# Designing a minibinder against a bacterial DNA repair methyltransferase

A protein surface that mixes hydrophobic groups with charges poses a double problem: a partner must cover the former while leaving the latter paired or in water. The site studied here, on a bacterial methylated-DNA--protein-cysteine methyltransferase, was such a surface, with leucine, proline and threonine side chains lying near acidic residues and an arginine.

Target sequence: MNATFTDCYTSPLGLVQVSASCDAITAVTFVDHPPSKVNANALTTLAIDQLSEYFTGHRHAFTLPLEAAGTPFQKQVWQALLSIEYGSLASYSDIATEIGNPKAVRAVGAANGKNPIAIVVPCHRVIGKNGTLTGYAGGIDKKQQLLALEQRRT

Starting minibinder, 68 residues: QARPLDIFLELAERKAREFLRFLAAVARVRRANPGIDERAIRRFVRRYLRFLVRMFVRDYRRRLRRAQ

Here is the predicted structure of the unmutated complex.
């Protein structure tokens, strides 16, 4: 019941590792090497399907049960991120206001950078004042690439 | 202006499609693990269905508020 399931997906931006419990996705992370052992379940398989659809432009929202480990404040921030639609942006102060703590902008940025479920919880859609890119768990390069993907028109 | 039944049907159709995709994922996992416990599969399917129902209720309530 407490087994951790893990699988890996080769995205256009690099390897993505997906972790799940029996009940929810717990992590989505850009990695340099695949896990030593793949142990998939239906949730990791579903998440990879949805990620593949996202990277090909056929999915703009995820339907996955999520459970990220963190402090109550971090979880509050990550929950607020889920409201930022595909192709849209929010500022750190927008998120601070949404969670009812408008003075906590720096803490929101720190929580954004510690998001364990990249892409699905869209921390890449939060930017600093004047468009600066800070506080992304997968690094600024991945943030720029994800934003470019969501703005692309073909 | 969207009516409650139209909102309900749109959301219900979306959730049904997501459930079918989930069942396809379950089928792939079963093929990859031939000895898998069928009770575990049923629990898994039920948990995901309950998740979709919760999402539906939340999304439906949000859409109704915006349609006021």
């Amino acid at each position: 019941m407490n087994a951790t399931f893990t699988d890996c997906y080769t995205s256009p931006l690099g390897l993505v590792q997906v972790s799940a419990s029996c009940d929810a996705i717990t992590a989505v992370t850009f990695v340099d090497h695949p896990p030593s052992k793949v142990n998939a379940n239906a949730l990791t398989t579903l998440a990879i399907d949805q990620l593949s659809e996202y990277f090909t432009g056929h999915r703009h929202a995820f339907t996955l049960p999520l459970e990220a480990a963190g402090t109550p404040f971090q979880k509050q921030v990550w929950q607020a991120l889920l409201s930022i639609e595909y192709g849209s942006l929010a500022s750190y102060s927008d998120i601070a206001t949404e969670i009812g703590n408008p003075k906590a902008v720096r803490a929101v940025g720190a929580a954004n950078g510690k998001n364990p479920i990249a892409i699905v919880v869209p921390c890449h859609r939060v930017i600093g004042k004047n468009g600066t890119l800070t506080g992304y768990a997968g690094g600024i390069d991945k943030k720029q690439q994800l934003l470019a993907l969501e703005q692309r028109r073909t | 202006q969207a009516r409650p039944l139209d909102i309900f049907l749109e959301l219900a159709e979306r959730k049904a499609r997501e459930f079918l995709r989930f069942l396809a994922a379950v089928a792939r996992v079963r093929r990859a693990n031939p000895g898998i416990d069928e009770r575990a599969i049923r629990r898994f399917v039920r948990r995901y269905l309950r998740f979709l129902v919760r999402m539906f209720v939340r999304d439906y309530r949000r859409r109704l508020r915006r349609a006021q």

All structures and outcomes below were predicted by a structural model and, although plausible, have not been verified by experiment.

Target residues are always labelled as such, and all others belong to the binder. On the binder's helix 1, E18, R21 and R28 initially formed salt bridges with target R59, E53 and D49, respectively, while F22 and A25 lay against target L46. On helix 2, R47 paired with target D23, and Y48, F51 and M55 met the target's T63–P65 loop. Each trial mutated the reference, meaning the best design so far, and was compared with it.

## Trial 1: E18->Y

With E18->Y, the modelled interaction became far weaker. On helix 1, E18 had paired with target R59 and rested against target T63, whereas the variant could not be placed reliably on the target. Tyrosine is bulky and uncharged, so losing the salt bridge was a likely cause.

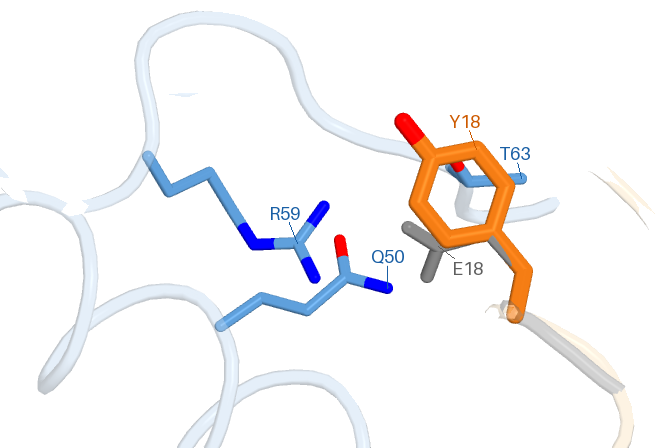
E18->Y overlaid on the reference pose, with the old side chain gray, the new one orange, and target Q50, R59 and T63 blue. The close-ups each come from a single predicted structure, whose polar contacts are dashed; the text counts only contacts that most of the models share.

## Trial 2: V26->I + R28->Y + R47->W

The combination V26->I + R28->Y + R47->W was predicted to destabilize the complex greatly. V26 had only grazed target A42, but R28 and R47, one on each helix, had paired with target D49 and D23. No dependable binding mode remained. Aromatic rings probably could not replace those charges, although no mutation was tested alone.

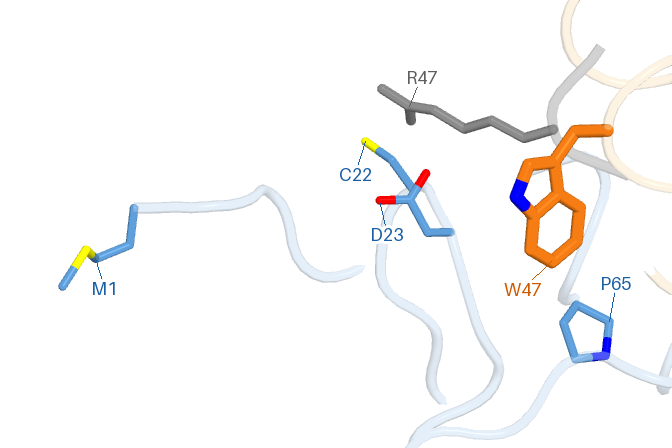
R47->W beside target C22, D23 and P65.

## Trial 3: E18->A

E18->A made the modelled interaction much weaker. Alanine could not reproduce the salt bridge to target R59, and the binder's position became uncertain. Since a small replacement fared poorly just as a large one had, missing charge was a better explanation than crowding.

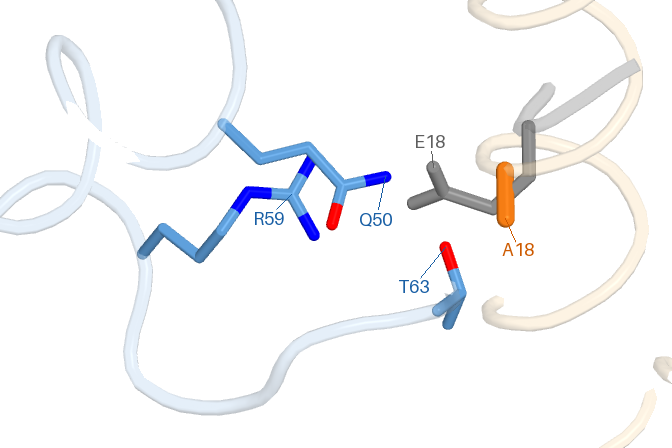
E18->A beside target Q50, R59 and T63.

## Trial 4: V26->R + F51->M

A large predicted destabilization followed V26->R + F51->M. V26 had lain at the fringe of target A42, while F51 on helix 2 had covered target T63, L64 and P65. The variant had no convincing placement. Either the added charge or the exchange of a flat ring for a flexible chain could have been responsible.

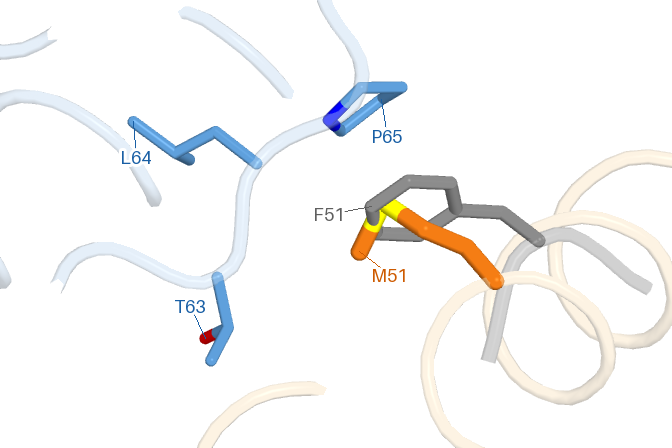
F51->M beside target T63, L64 and P65.

## Trial 5: A25->L

With A25->L, the modelled interaction became stronger, and this variant became the reference. On helix 1, alanine had touched target T45 and L46, whereas leucine reached target L46 and D49. The larger hydrophobic group probably filled the space against this target helix more fully.

Elsewhere, R47 gained a hydrogen bond to the backbone of target C22 but stopped packing against target D23. F44 lost contact with target C22, as did Y48 with target P65.

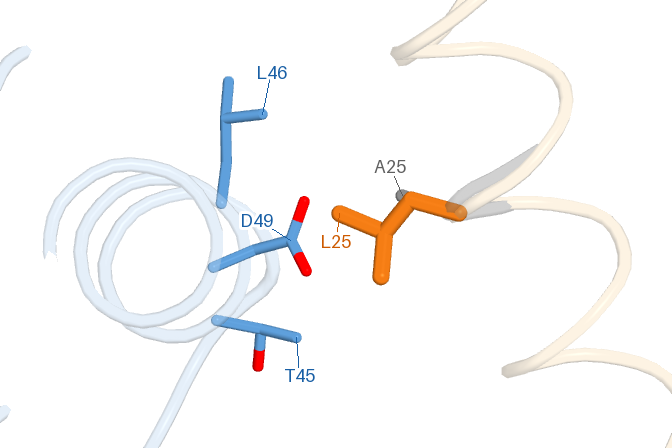
A25->L beside target T45, L46 and D49, with the old binder overlaid on the new pose.

## Trial 6: E18->F + R21->A

Together, E18->F + R21->A were predicted to destabilize the complex severely. E18 had paired with target R59 and hydrogen-bonded to target T63, while R21 had paired with target E53. The variant found no reliable orientation. Removing R21 may have relieved repulsion from nearby target R59, but the lost salt bridges apparently mattered more.

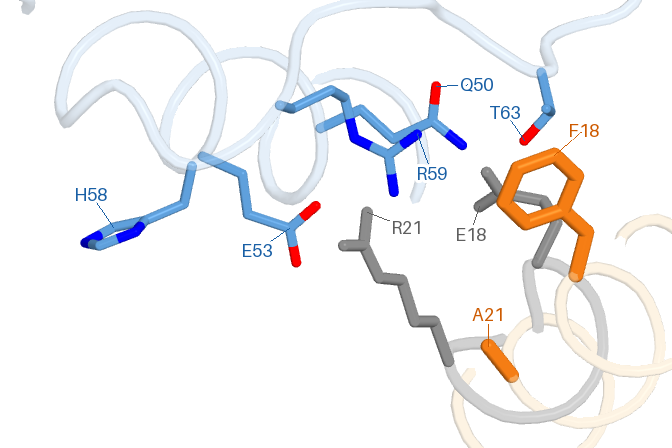
E18->F + R21->A beside target E53, R59 and T63.

## Trial 7: A32->R + F44->L + M55->Q

The combination A32->R + F44->L + M55->Q was predicted to stabilize the complex and was carried forward. Position 32 made no lasting target contact in either form. On helix 2, L44 kept the phenylalanine's contact with target L43 but not target A42. Q55 retained the methionine's packing against target T63 and added a hydrogen bond to the backbone of target F62.

Meanwhile, L25 exchanged target D49 for target A42 and T45, Y48 regained target P65, and R47 lost its bond to target C22. An amide suits exposed loop backbone, but the gain could not be assigned to Q55 alone.

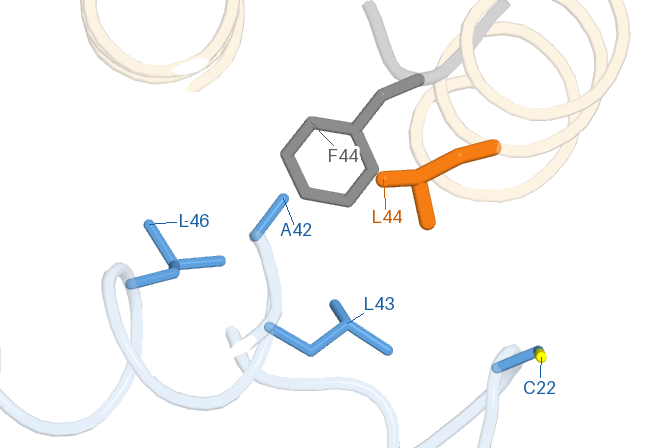
F44->L beside target C22, A42, L43 and L46.

## Trial 8: R3->T + F22->M + I36->Y

After R3->T + F22->M + I36->Y, the modelled interaction was far weaker. Loop positions 3 and 36 had no persistent target contact before or after. On helix 1, F22 had packed against target L46, which methionine only brushed. Poorer coverage of that leucine was a plausible cause, though the loop mutations might also have affected the fold.

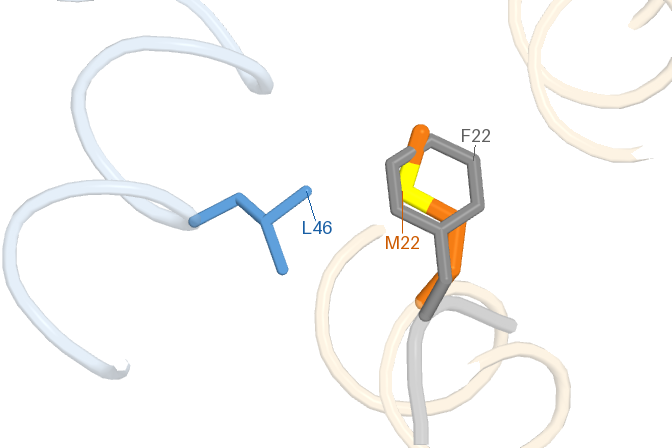
F22->M beside target L46.

## Trial 9: F51->W + R66->V

F51->W + R66->V sharply weakened the modelled interaction. F51 had covered the target's T63–P65 loop, and R66, near the end of helix 2, had paired with target E85. No trustworthy arrangement emerged for the variant. An oversized ring, a missing salt bridge or both could have accounted for this.

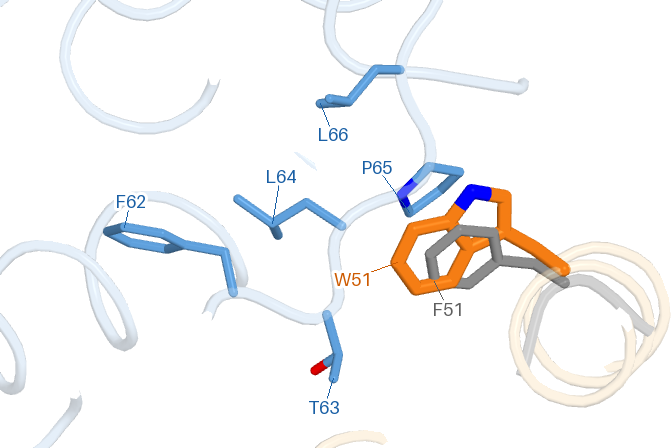
F51->W overlaid on the reference pose, beside target residues F62 to L66.

## Trial 10: F51->Y

On its own, F51->Y was predicted to destabilize the complex greatly. Tyrosine still covered target T63, L64 and P65, and added a hydrogen bond to the backbone of target L64. However, the binder shifted, and Q55 lost its contacts with target F62 and T63. Accommodating the hydroxyl apparently cost more than its new bond returned.

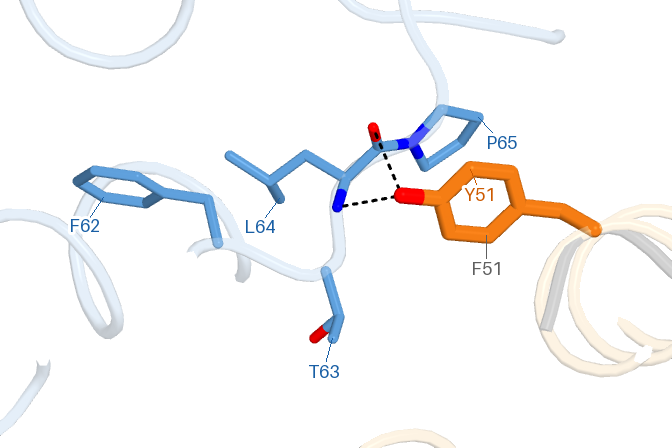
F51->Y beside target F62, T63, L64 and P65.

## Trial 11: L44->K + F51->M

With L44->K + F51->M, the modelled interaction grew much weaker. Position 44 left target L43 to touch target C22 and hydrogen-bond to its backbone, while M51 met the same loop residues as F51. R62 gained contact with target E85, but L25 lost target T45 and R28 lost its salt bridge to target D49. These changes on helix 2 may therefore have loosened the fit of helix 1.

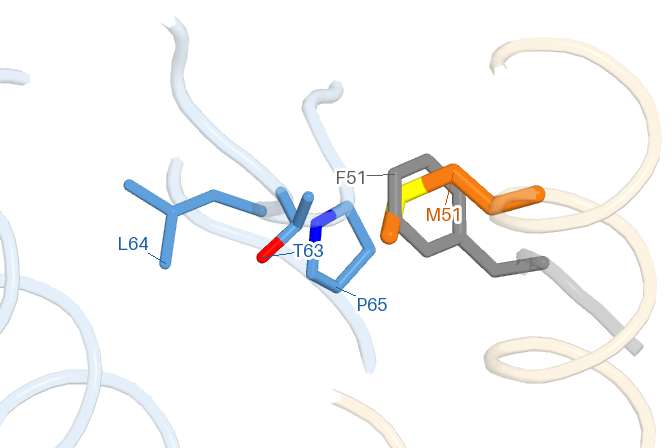
F51->M beside target T63, L64 and P65.

## Trial 12: V45->I

V45->I left the modelled interaction essentially unchanged, so the reference kept valine. Neither side chain at this helix 2 position made sustained contact with the target, and the extra carbon presumably had little to offer.

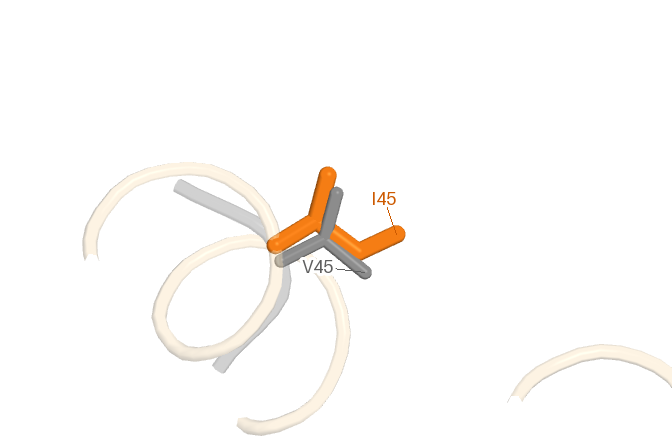
V45->I, with no target residue close enough to be drawn.

## Trial 13: E18->A

Repeated on the current reference, E18->A was predicted to destabilize the complex, though less severely than in trial 3. Alanine still touched target T63 but lost both the hydrogen bond to it and the salt bridge to target R59. This again pointed to the value of the carboxylate.

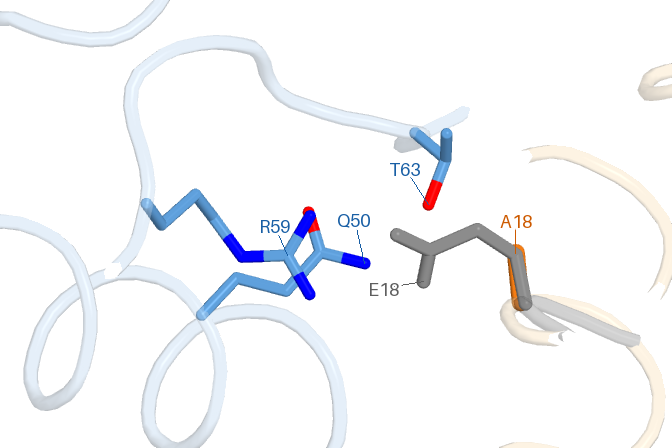
E18->A beside target Q50, R59 and T63.

## Trial 14: V29->A

V29->A weakened the modelled interaction. Neither valine nor alanine at this helix 1 position consistently touched the target, so direct contacts did not explain the result. Neighbouring R28 lost its salt bridge to target D49, suggesting that valine helped indirectly to position it.

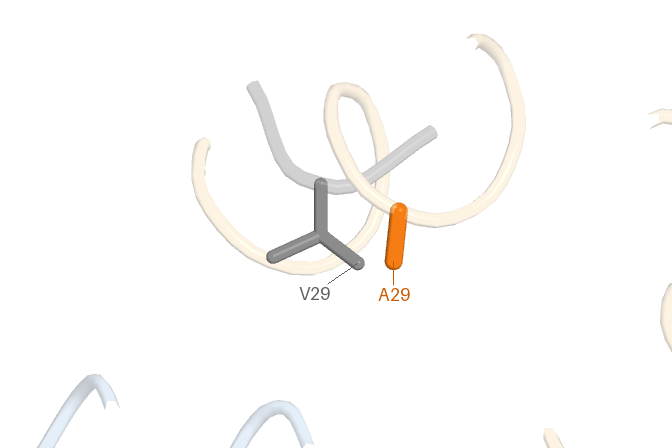
V29->A, with no target residue near enough to be shown.

## Trial 15: L25->N + F51->V

The pair L25->N + F51->V brought a large predicted destabilization. L25 had covered target A42, T45 and L46, and F51 the target's T63–P65 loop. The variant could not be positioned with confidence. A polar amide and a short valine probably covered these patches poorly, although their effects could not be separated.

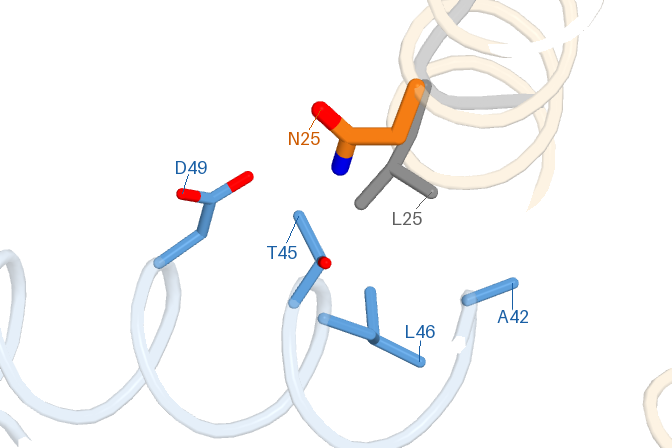
L25->N overlaid on the reference pose, beside target A42, T45, L46 and D49.

## Trial 16: K15->R + L25->M

K15->R + L25->M, both on helix 1, made the modelled interaction far weaker. K15 had only skimmed target T63, whereas L25 had sat against target A42, T45 and L46. The variant's binding mode was unresolved. Methionine may have lacked the branched shape that suited this patch, but an effect of R15 could not be excluded.

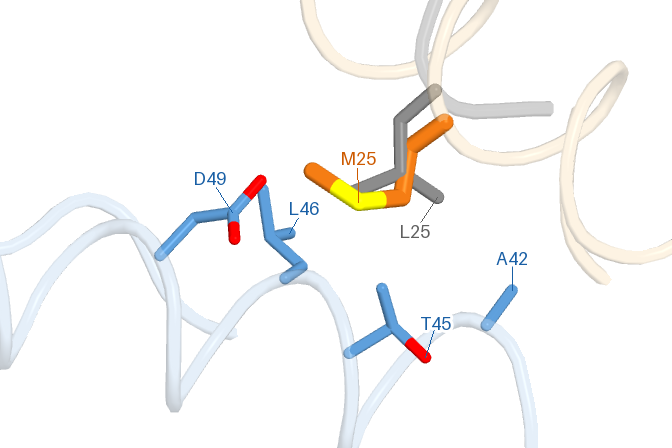
L25->M beside target A42, T45, L46 and D49.

## Trial 17: L52->F

L52->F was predicted to destabilize the complex severely. On helix 2, leucine had rested against target T63, and with phenylalanine no credible placement was found. Several binder side chains already surrounded that threonine, perhaps leaving too little room for a rigid ring at this position.

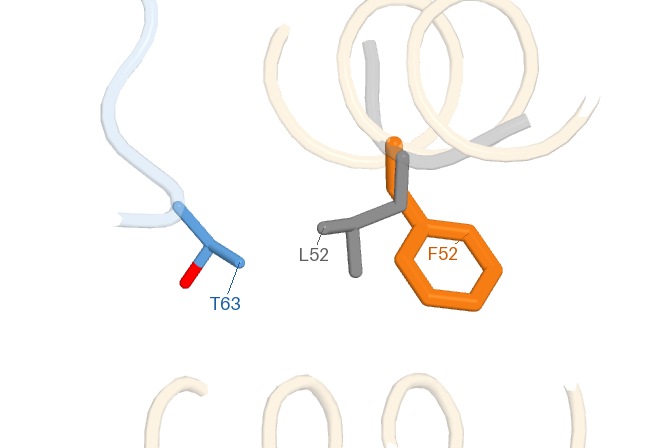
L52->F overlaid on the reference pose, beside target T63.

## Trial 18: R14->F + A40->E

R14->F + A40->E strengthened the modelled interaction, and both mutations were kept. On helix 1, R14 had made no lasting target contact, whereas F14 lay against target A61 and T63. Position 40 on helix 2 had no steady partner in either form, and L44 lost contact with target L43. Wider hydrophobic coverage of the target loop was a plausible explanation, though E40 might also have helped by offsetting the binder's many positive charges.

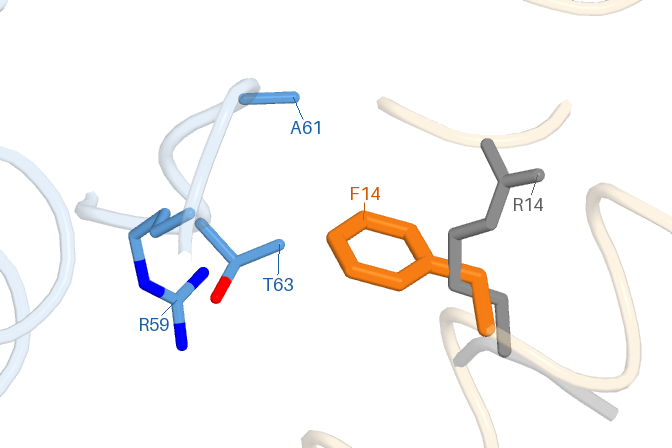
R14->F beside target R59, A61 and T63.

## What the target wants from a binder

The best design came from trial 18 and carried R14->F + A25->L + A32->R + A40->E + F44->L + M55->Q. Its modelled interaction was far stronger than that of the starting design, and its interface was predicted with confidence.

Final sequence: QARPLDIFLELAEFKAREFLRFLALVARVRRRNPGIDEREIRRLVRRYLRFLVRQFVRDYRRRLRRAQ

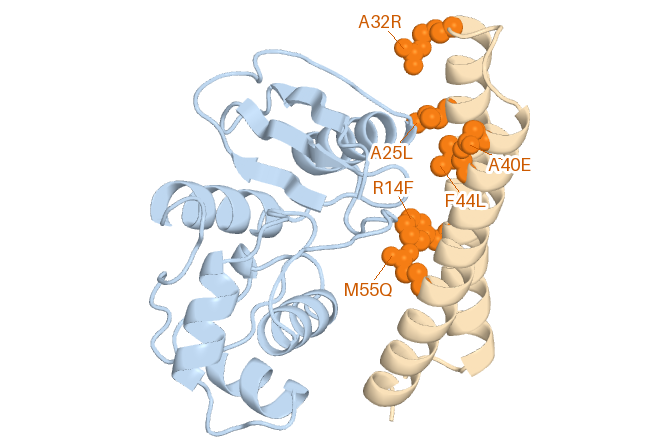
The final complex, with the target pale blue, the binder pale orange, and side chains that differ from the start as orange spheres.

The predictions favored closely fitted hydrophobic side chains on two patches. F22 and L25 covered the target helix around L46, with the benefit of leucine at position 25 shown by a single mutation. F14, Y48, F51 and L52 covered the target loop around T63, where Y48 and Q55 also supplied hydrogen bonds to the backbone. F14 and Q55 each arrived with other mutations, so their individual value remained uncertain.

Around these patches, the predictions favored complementary charges, most clearly glutamate at position 18 opposite target R59. Arginines 21, 28, 47 and 66 paired with target E53, D49, D23 and E85, respectively.

The predictions argued against removing the charge at position 18, shrinking V29, adding a hydroxyl to F51 or placing phenylalanine at position 52. Methionine at position 22, 25 or 51 also fared poorly, though it was tried only in combinations. A new hydrogen bond was no guarantee of a stronger modelled interaction when existing contacts were lost along with it.